Substitutions in a minibinder directed at an SRPBCC family protein

The starting design was a 92-residue minibinder that laid its third and fourth helices against a largely aromatic surface of its target, an SRPBCC family protein from Pseudomonadota. All structures and outcomes described here were computed rather than measured, and real binding may differ.

Target sequence: MIVEHRLLIHAPVSDVYQISQDYDVRYEWDPFPEKIEILNGMSSVKPGAEVRVFAKSGLIMDVQFMQMNPPSVAAVQMTKGPFFIKNFAGSWVFRADGSTSTLAKFRYSIKLKFWTFPFFSERLAAFYFKKIVIARMQGLKNYIEQQYRRP

Starting binder sequence: STREELIKTLKALRKLVRDKYKNPKNKKKAIKIINKMIKIASSDKRPDKKESMKLQNDLVDTVHGGEDIPLEDLHKYFHLMMTIGKLFSQLV

The predicted pose of the binder on its target:
């Protein structure tokens, strides 16, 4: 299944991208993770980096950064995850909307394991992950726009 | 055991519903469904597959049908619901 949300962020696309991929400030805007660990000895998040996300729900997911094309694309794929998820991918896509604004899109692509009653599980997952995507994007928008408006 | 873990997980979900559901009608309905699931899990009999699936769907409908749970608690709700689904599937 696909879960997607779009919104406008009133900041230049390069700034939006840089902040969205700055893992030193991730916890200040992102309501999803409690803790993020880099697993493969890399000093920063870049293509090939693998991170462990400890979500506030207690879910633990390992993802690898597959694509980072500043200022427009960042994409990850699950390498290890919760017992009910077969495949998981997440992507940010940013597009300049003039020199001072950015159209941001965040998408999850999710396949659940077949033993979780697919109809029941997909309704619940679609509801949950849509709320997560909206909350994460709104957190990013609020964080960036608050800082960008400061004197 | 699977039954013990299911009952423990259902009780954790019941507490979350009791503490965090805001709509009284949805709360009352969800607690009634969870109590029925606990009764089924406590029985020595193999749960009926159709009944178990209906109860899980009815429970999801109590949150999908307009309940507004804070995001931080929705994470726990989702994990508990998925765990319940797994454990029930092992019993039927």
């Amino acid at each position: 299944m696909i879960v997607e949300h779009r919104l406008l962020i009133h900041a230049p696309v390069s700034d939006v991208y840089q902040i969205s991929q700055d893992y030193d400030v991730r916890y200040e805007w992102d309501p999803f993770p409690e803790k993020i660990e880099i697993l493969n000895g890399m000093s920063s998040v870049k293509p090939g980096a693998e991170v462990r996300v400890f979500a506030k729900s207690g879910l633990i997911m390992d993802v690898q950064f597959m694509q980072m094309n500043p200022p427009s694309v960042a994409a990850v794929q699950m390498t290890k995850g919760p017992f009910f998820i077969k495949n998981f991918a997440g992507s940010w896509v940013f597009r300049a909307d003039g020199s001072t604004s950015t159209l941001a899109k965040f998408r999850y692509s999710i396949k659940l394991k077949f033993w979780t009653f697919p109809f029941f599980s997909e309704r619940l997952a679609a509801f949950y992950f849509k709320k997560i995507v909206i909350a994460r994007m709104q957190g990013l928008k609020n964080y960036i726009e608050q800082q960008y408006r400061r004197p | 055991s699977t039954r013990e873990e299911l009952i423990k997980t259902l009780k954790a979900l019941r507490k979350l519903v009791r503490d965090k559901y805001k709509n009284p009608k949805n709360k009352k309905k969800a607690i009634k469904i969870i109590n029925k699931m606990i009764k089924i899990a406590s029985s020595d009999k193999r749960p009926d597959k159709k009944e178990s699936m209906k109860l899980q769907n009815d429970l999801v409908d109590t949150v999908h049908g307009g309940e507004d749970i804070p995001l931080e608690d929705l994470h726990k709700y989702f994990h508990l619901m998925m765990t319940i689904g797994k454990l029930f599937s092992q019993l039927v």

On binder helix 3, Gln56, Val60 and Val63 met target Phe120, Leu124 and Phe127, respectively, and Asp61 formed a salt bridge with target Arg123. On binder helix 4, Phe78 sat among target Phe84, Leu124, Ala125, Tyr128 and Phe129, flanked by the binder's Leu74, His75, Met81 and Met82. Each mutant was built from and compared with the incumbent, the best design up to that point.

With p.His75Arg + p.Met82Arg engineered into the binder, the target was predicted to find it a far looser partner. Binder His75 had hydrogen-bonded to target Tyr128, and binder Met82 had rested on target Phe84 and Thr116. The mutant could not be placed reliably, perhaps because charged side chains were costly to bury against these rings, and it was dropped.

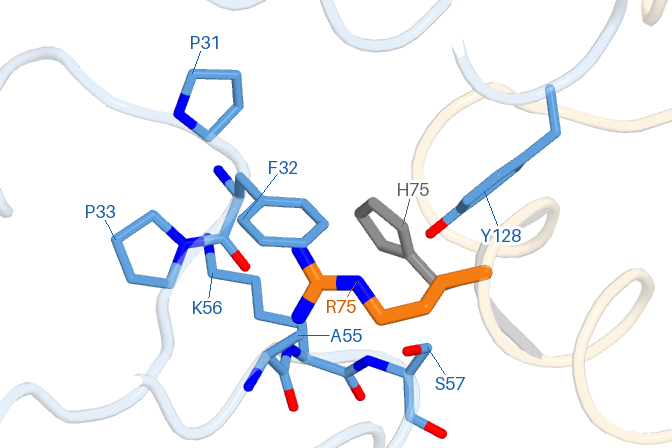
The p.His75Arg substitution overlaid on the starting pose, with the old side chain gray, the new one orange and target residues, including Phe32, Lys56 and Tyr128, blue. Only one of the repeated predictions is pictured each time, with dashes for its possible hydrogen bonds; the description keeps to bonds found in a majority of the models.

In the model, p.Met53Asn + p.His64Phe rendered the binder neither more nor less potent at binding. Binder position 53 only grazed target Phe117 with either residue. Binder Phe64 settled against target Leu124 and Phe127, where histidine had merely brushed the latter, but the added contact brought no net benefit and the starting design stayed.

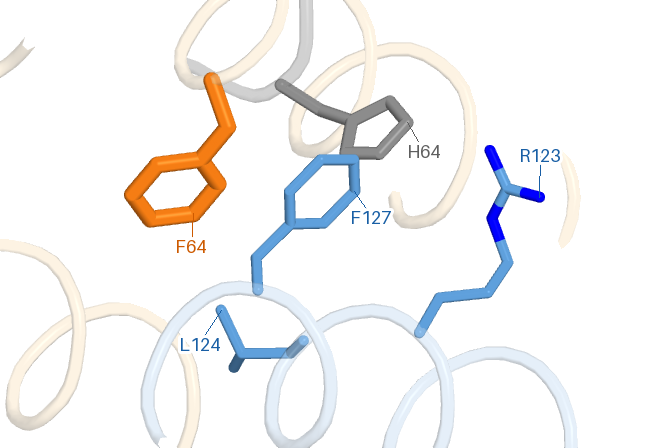
The p.His64Phe substitution beside target Arg123, Leu124 and Phe127.

Once p.Gln56Leu + p.His64Phe was in the sequence, predicted affinity was higher, and this mutant became the incumbent. Binder Leu56 kept glutamine's contact with target Phe120 and also reached Phe117, while binder Phe64 again covered target Leu124 and Phe127. Comparison with the preceding mutant suggested that spanning the rings from position 56 helped, although neither substitution was tested alone.

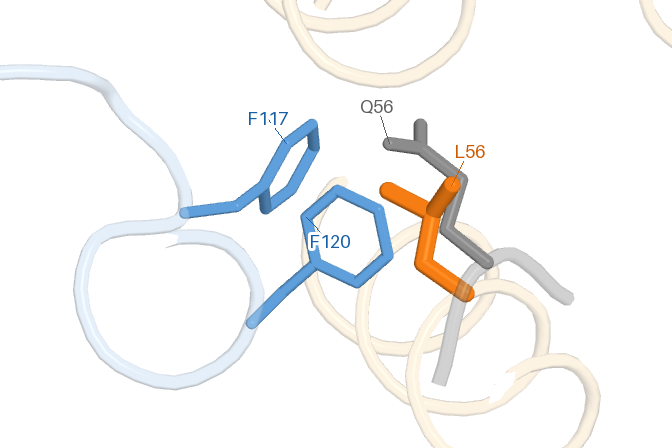
The p.Gln56Leu substitution with target Phe117 and Phe120.

Given p.Phe78Trp + p.Gly85Val, the target was expected to find the binder a much looser partner. Binder Trp78 lost phenylalanine's contact with target Phe129, and binder Val85 pressed on target Phe120 and Leu124 where glycine had hardly touched the surface. The binder shifted, and its Leu56 left target Phe117. Added bulk at either site may have displaced the helices.

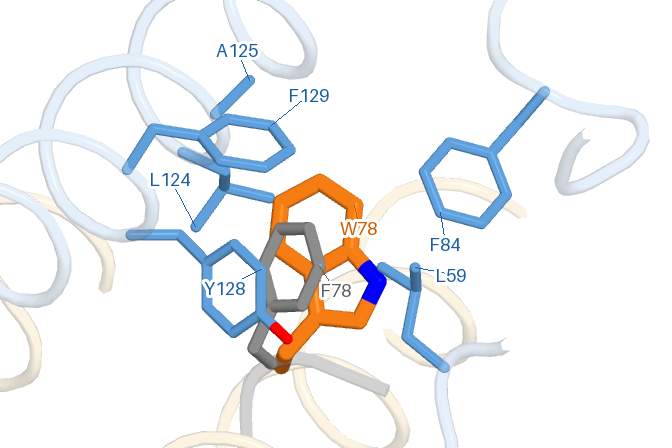
The p.Phe78Trp substitution among target Phe84, Leu124, Tyr128 and Phe129.

The pair p.Leu56Phe + p.Phe78Ala rendered the binder far less potent in predicted binding. Binder Ala78 reached only target Tyr128, binder Phe56 held target Phe120 but not Phe117, and the pose moved. A methyl group probably left the hydrophobic pocket underfilled, though the larger residue at position 56 could have contributed.

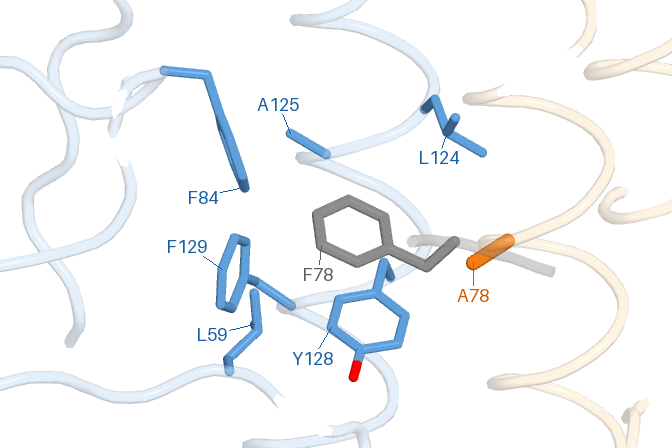
The p.Phe78Ala substitution among target Phe84, Leu124, Tyr128 and Phe129.

With p.Leu74Phe + p.His75Ser in place, computed affinity was lower. Binder Phe74 added target Phe127 to its neighbours Tyr128 and Lys131. Binder Ser75 hydrogen-bonded to target Tyr128 but no longer reached Lys56, and binder Leu71 parted from target Pro31. Looser contact with the target's loops may have outweighed the extra aromatic packing.

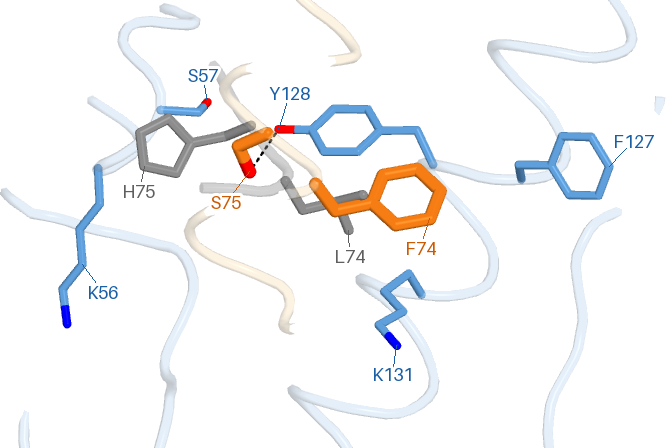
The pair p.Leu74Phe + p.His75Ser near target Lys56, Ser57, Phe127 and Tyr128.

Engineering in p.Leu56Val + p.Leu74Ile was predicted to leave the target with an essentially unchanged partner. Binder Val56 still touched target Phe117 and Phe120, and binder Ile74 still lay against target Tyr128 and Lys131. These branched aliphatic residues appeared to do the work of the leucines, and the incumbent was retained.

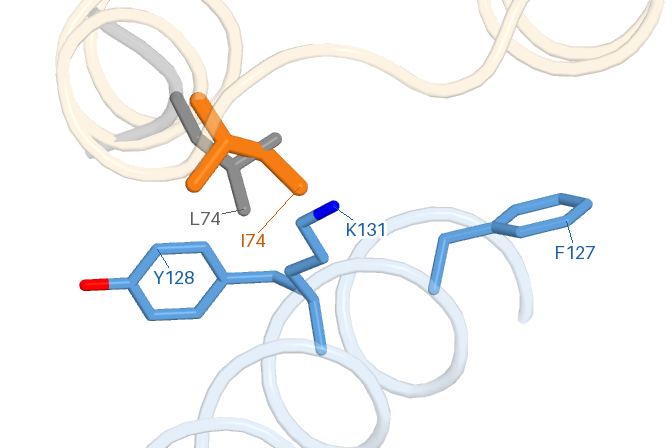
The p.Leu74Ile substitution beside target Phe127, Tyr128 and Lys131.

The substitution p.Val60Phe rendered the binder more potent in modelled binding and was carried forward. In the incumbent, binder Val60 had reached only target Phe120, whereas the ring extended across Phe120, Arg123, Leu124 and Phe127 of the target helix. As the sole substitution it accounted for the gain, probably by burying nonpolar surface that valine was too short to cover.

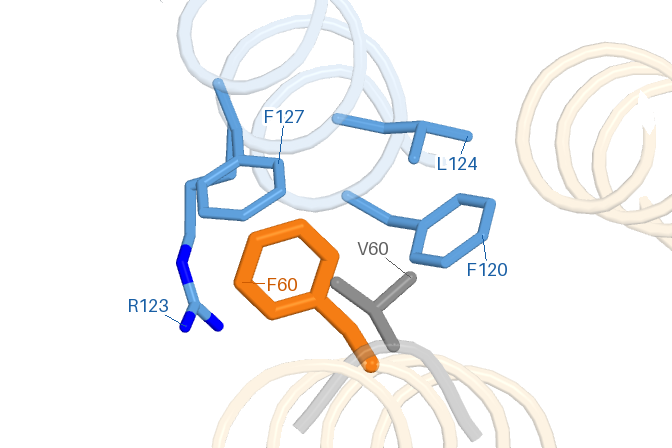
The p.Val60Phe substitution with target Phe120, Arg123, Leu124 and Phe127.

Once p.Met53Leu was in the sequence, expected affinity was about the same. Leucine, like methionine, leaned on target Phe117, so one nonpolar side chain apparently stood in for another. Binder Phe60 lost touch with target Phe120 at no evident cost, and the substitution was not kept.

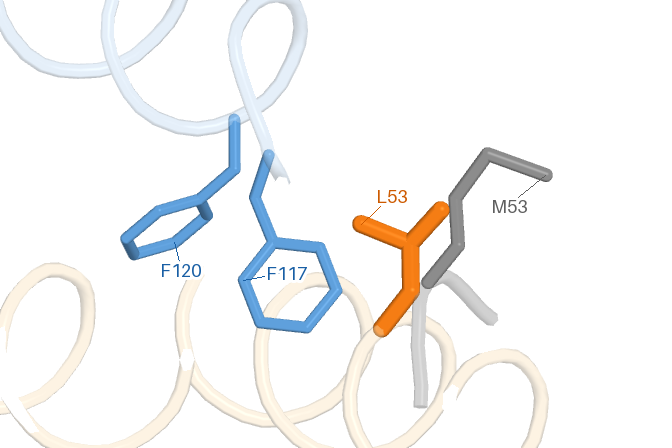
The p.Met53Leu substitution near target Phe117 and Phe120.

With p.Leu56His, the target was predicted to find the binder neither a tighter nor a looser partner. Histidine preserved the contacts with target Phe117 and Phe120, suggesting that reaching these rings mattered more than being strictly aliphatic. The incumbent kept its leucine.

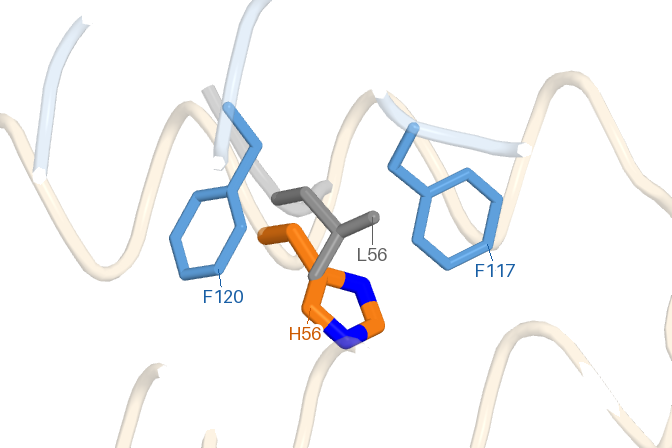
The p.Leu56His substitution with target Phe117 and Phe120.

The substitution p.Met53Ser left the binder's computed binding potency about where it was, and was not adopted. Even the small, polar serine touched target Phe117, and binder Asn57 gained a hydrogen bond to target Arg123. Binder position 53 thus seemed to place few demands on its side chain.

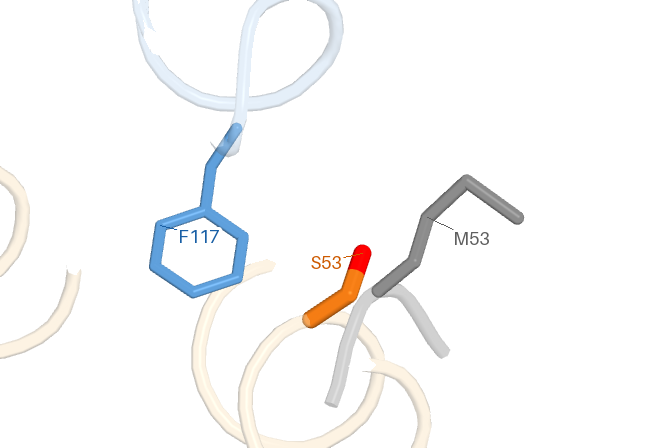
The p.Met53Ser substitution beside target Phe117.

Once p.Leu71Val + p.Leu74Trp was introduced, predicted affinity was lower. Binder Leu71 had skimmed target Pro31, Ile132 and Ala135, but valine made no lasting contact. Binder Trp74 added target Phe127, as phenylalanine had done there. The shorter residue at 71, the bulky ring at 74, or both may have fitted this end of the site less well.

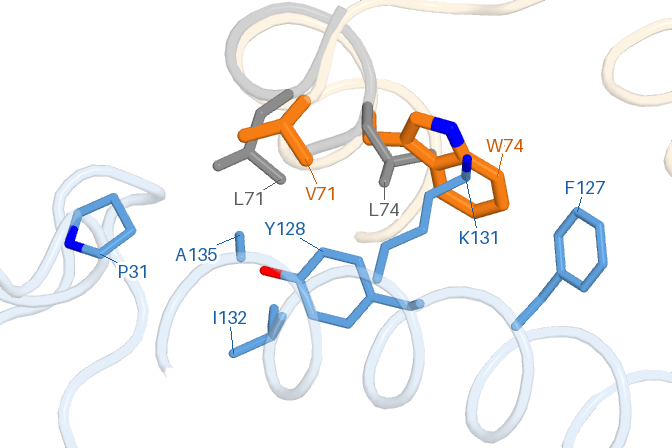
The pair p.Leu71Val + p.Leu74Trp near target Pro31, Phe127, Tyr128 and Ile132.

With p.Ser52Tyr + p.Phe78Leu engineered in, the target was expected to find the binder a far looser partner. Binder Tyr52 did not hold serine's contact with target Phe117, and binder Leu56 and Val92 also lost that ring. Binder Leu78 still met target Phe84, Leu124 and Tyr128, so its contacts did not explain the drop, although leucine may have filled the pocket less fully than phenylalanine.

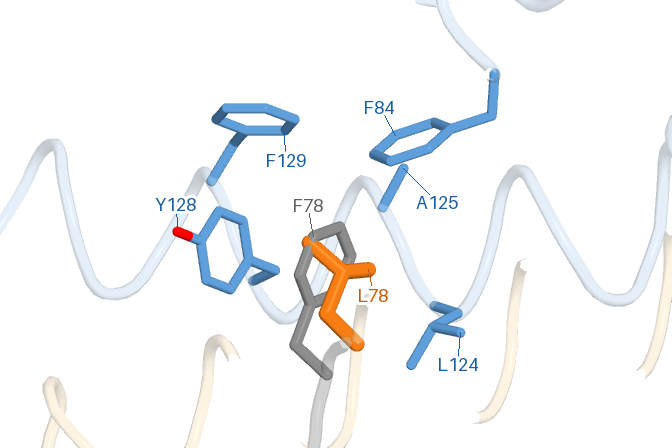
The p.Phe78Leu substitution among target Phe84, Leu124, Tyr128 and Phe129.

In the prediction, p.Phe64Gly + p.His75Gln rendered the binder less potent at binding. Binder Gly64 gave up the packing against target Leu124 and Phe127. Binder Gln75 stayed beside target Tyr128 but hydrogen-bonded to the backbone of target Pro31 instead. The missing ring, glycine's low helix propensity and the exchanged hydrogen bond were all plausible causes.

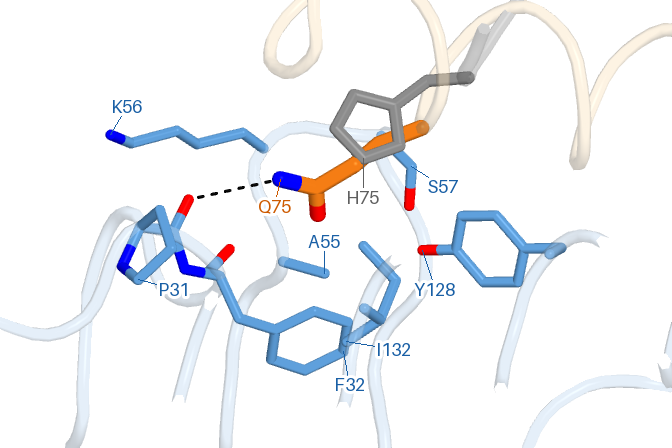
The p.His75Gln substitution near target Pro31, Ser57, Tyr128 and Ile132.

With p.Ser52Val + p.His79Ile in the sequence, modelled affinity was higher, and this mutant became the incumbent. Binder Val52 kept the contact with target Phe117 using a nonpolar side chain. Binder Ile79 reached target Leu59, whereas histidine had lacked a stable partner, and binder Met82 and Phe88 picked up target Phe83 and Phe117, respectively. The pair probably widened the hydrophobic interface, but their shares could not be separated.

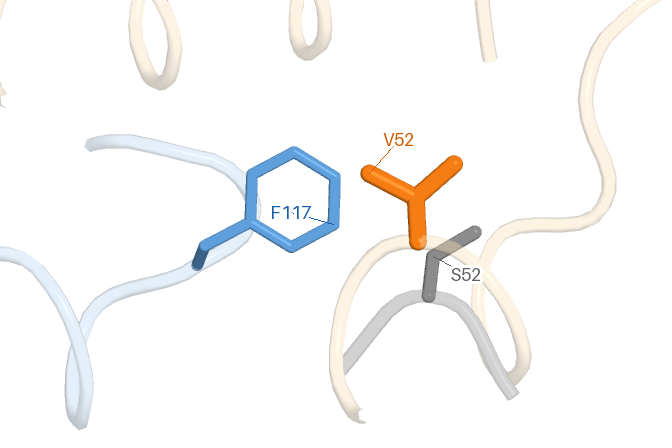
The p.Ser52Val substitution beside target Phe117.

Given p.Asn57Leu, the target was predicted to find the binder much the same partner, so the incumbent stood. Binder position 57 exchanged target Phe119 for Phe120, while binder Phe60 lost its own contact with that ring. Packing appeared to be redistributed without being increased.

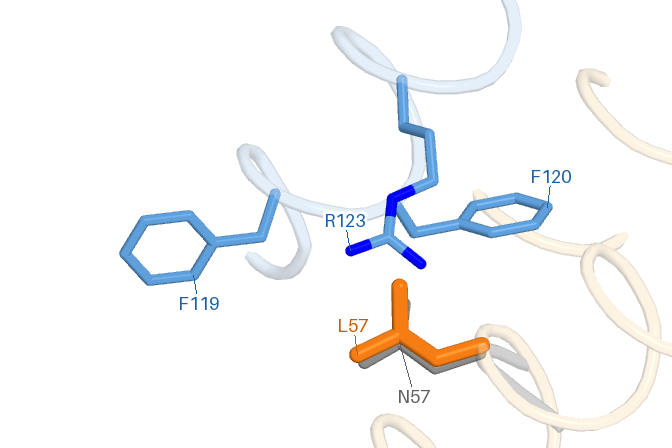
The p.Asn57Leu substitution with target Phe119, Phe120 and Arg123.

The pair p.Thr2Ile + p.Asn57Leu rendered the binder neither more nor less potent in predicted binding, and was not kept. Binder position 2, in helix 1, had no persistent contact with the target as either residue. Binder Leu57 again took over target Phe120 from binder Phe60.

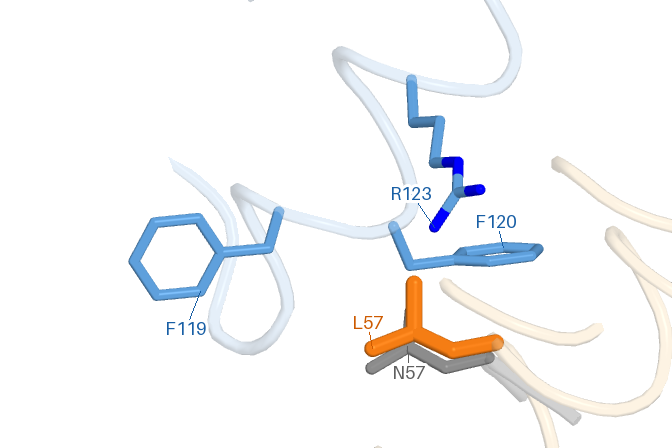
The p.Asn57Leu substitution of the double mutant, with target Phe119, Phe120 and Arg123.

The best design overall carried p.Ser52Val + p.Gln56Leu + p.Val60Phe + p.His64Phe + p.His79Ile. It was predicted to bind far better than the starting design, and its interface was modelled with confidence.

Final binder sequence: STREELIKTLKALRKLVRDKYKNPKNKKKAIKIINKMIKIASSDKRPDKKEVMKLLNDLFDTVFGGEDIPLEDLHKYFILMMTIGKLFSQLV

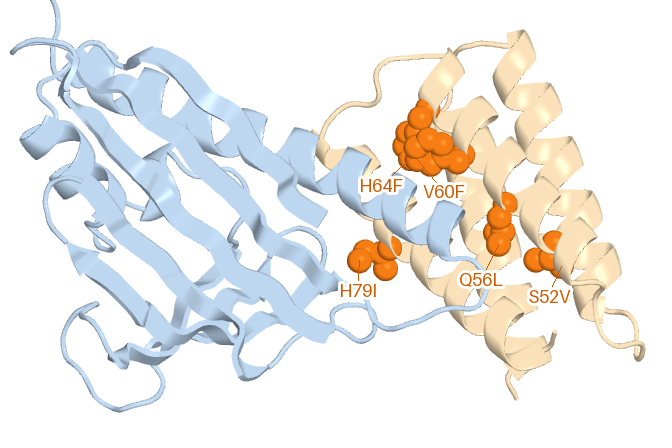
The final complex, with the target pale blue, the binder pale orange and side chains that differ from the start shown as orange spheres.

The predictions favoured broad nonpolar coverage of the target helix running through Phe120, Leu124, Phe127 and Tyr128, together with its neighbouring loops. On binder helix 3, the clearest preference was for phenylalanine at 60. It was accompanied by phenylalanine at 64, a compact residue such as valine at 52, and a side chain at 56 able to span target Phe117 and Phe120, as leucine, valine and histidine did. Binder Asp61 supplied a salt bridge to target Arg123. On binder helix 4, the favoured arrangement had phenylalanine at 78, leucine at 71, leucine or isoleucine at 74, histidine at 75 against target Tyr128, isoleucine at 79 against target Leu59, and methionine at 82. Binder positions 53 and 57 tolerated both polar and nonpolar residues.

The predictions disfavoured, always as part of double mutants, arginines at binder positions 75 and 82, aromatic bulk at 74, glycine at 64, tyrosine at 52, phenylalanine at 56 and valine at 85. The most consistent warning concerned binder Phe78: every mutant that replaced it, whether with a larger or a smaller side chain, was predicted to bind far more weakly.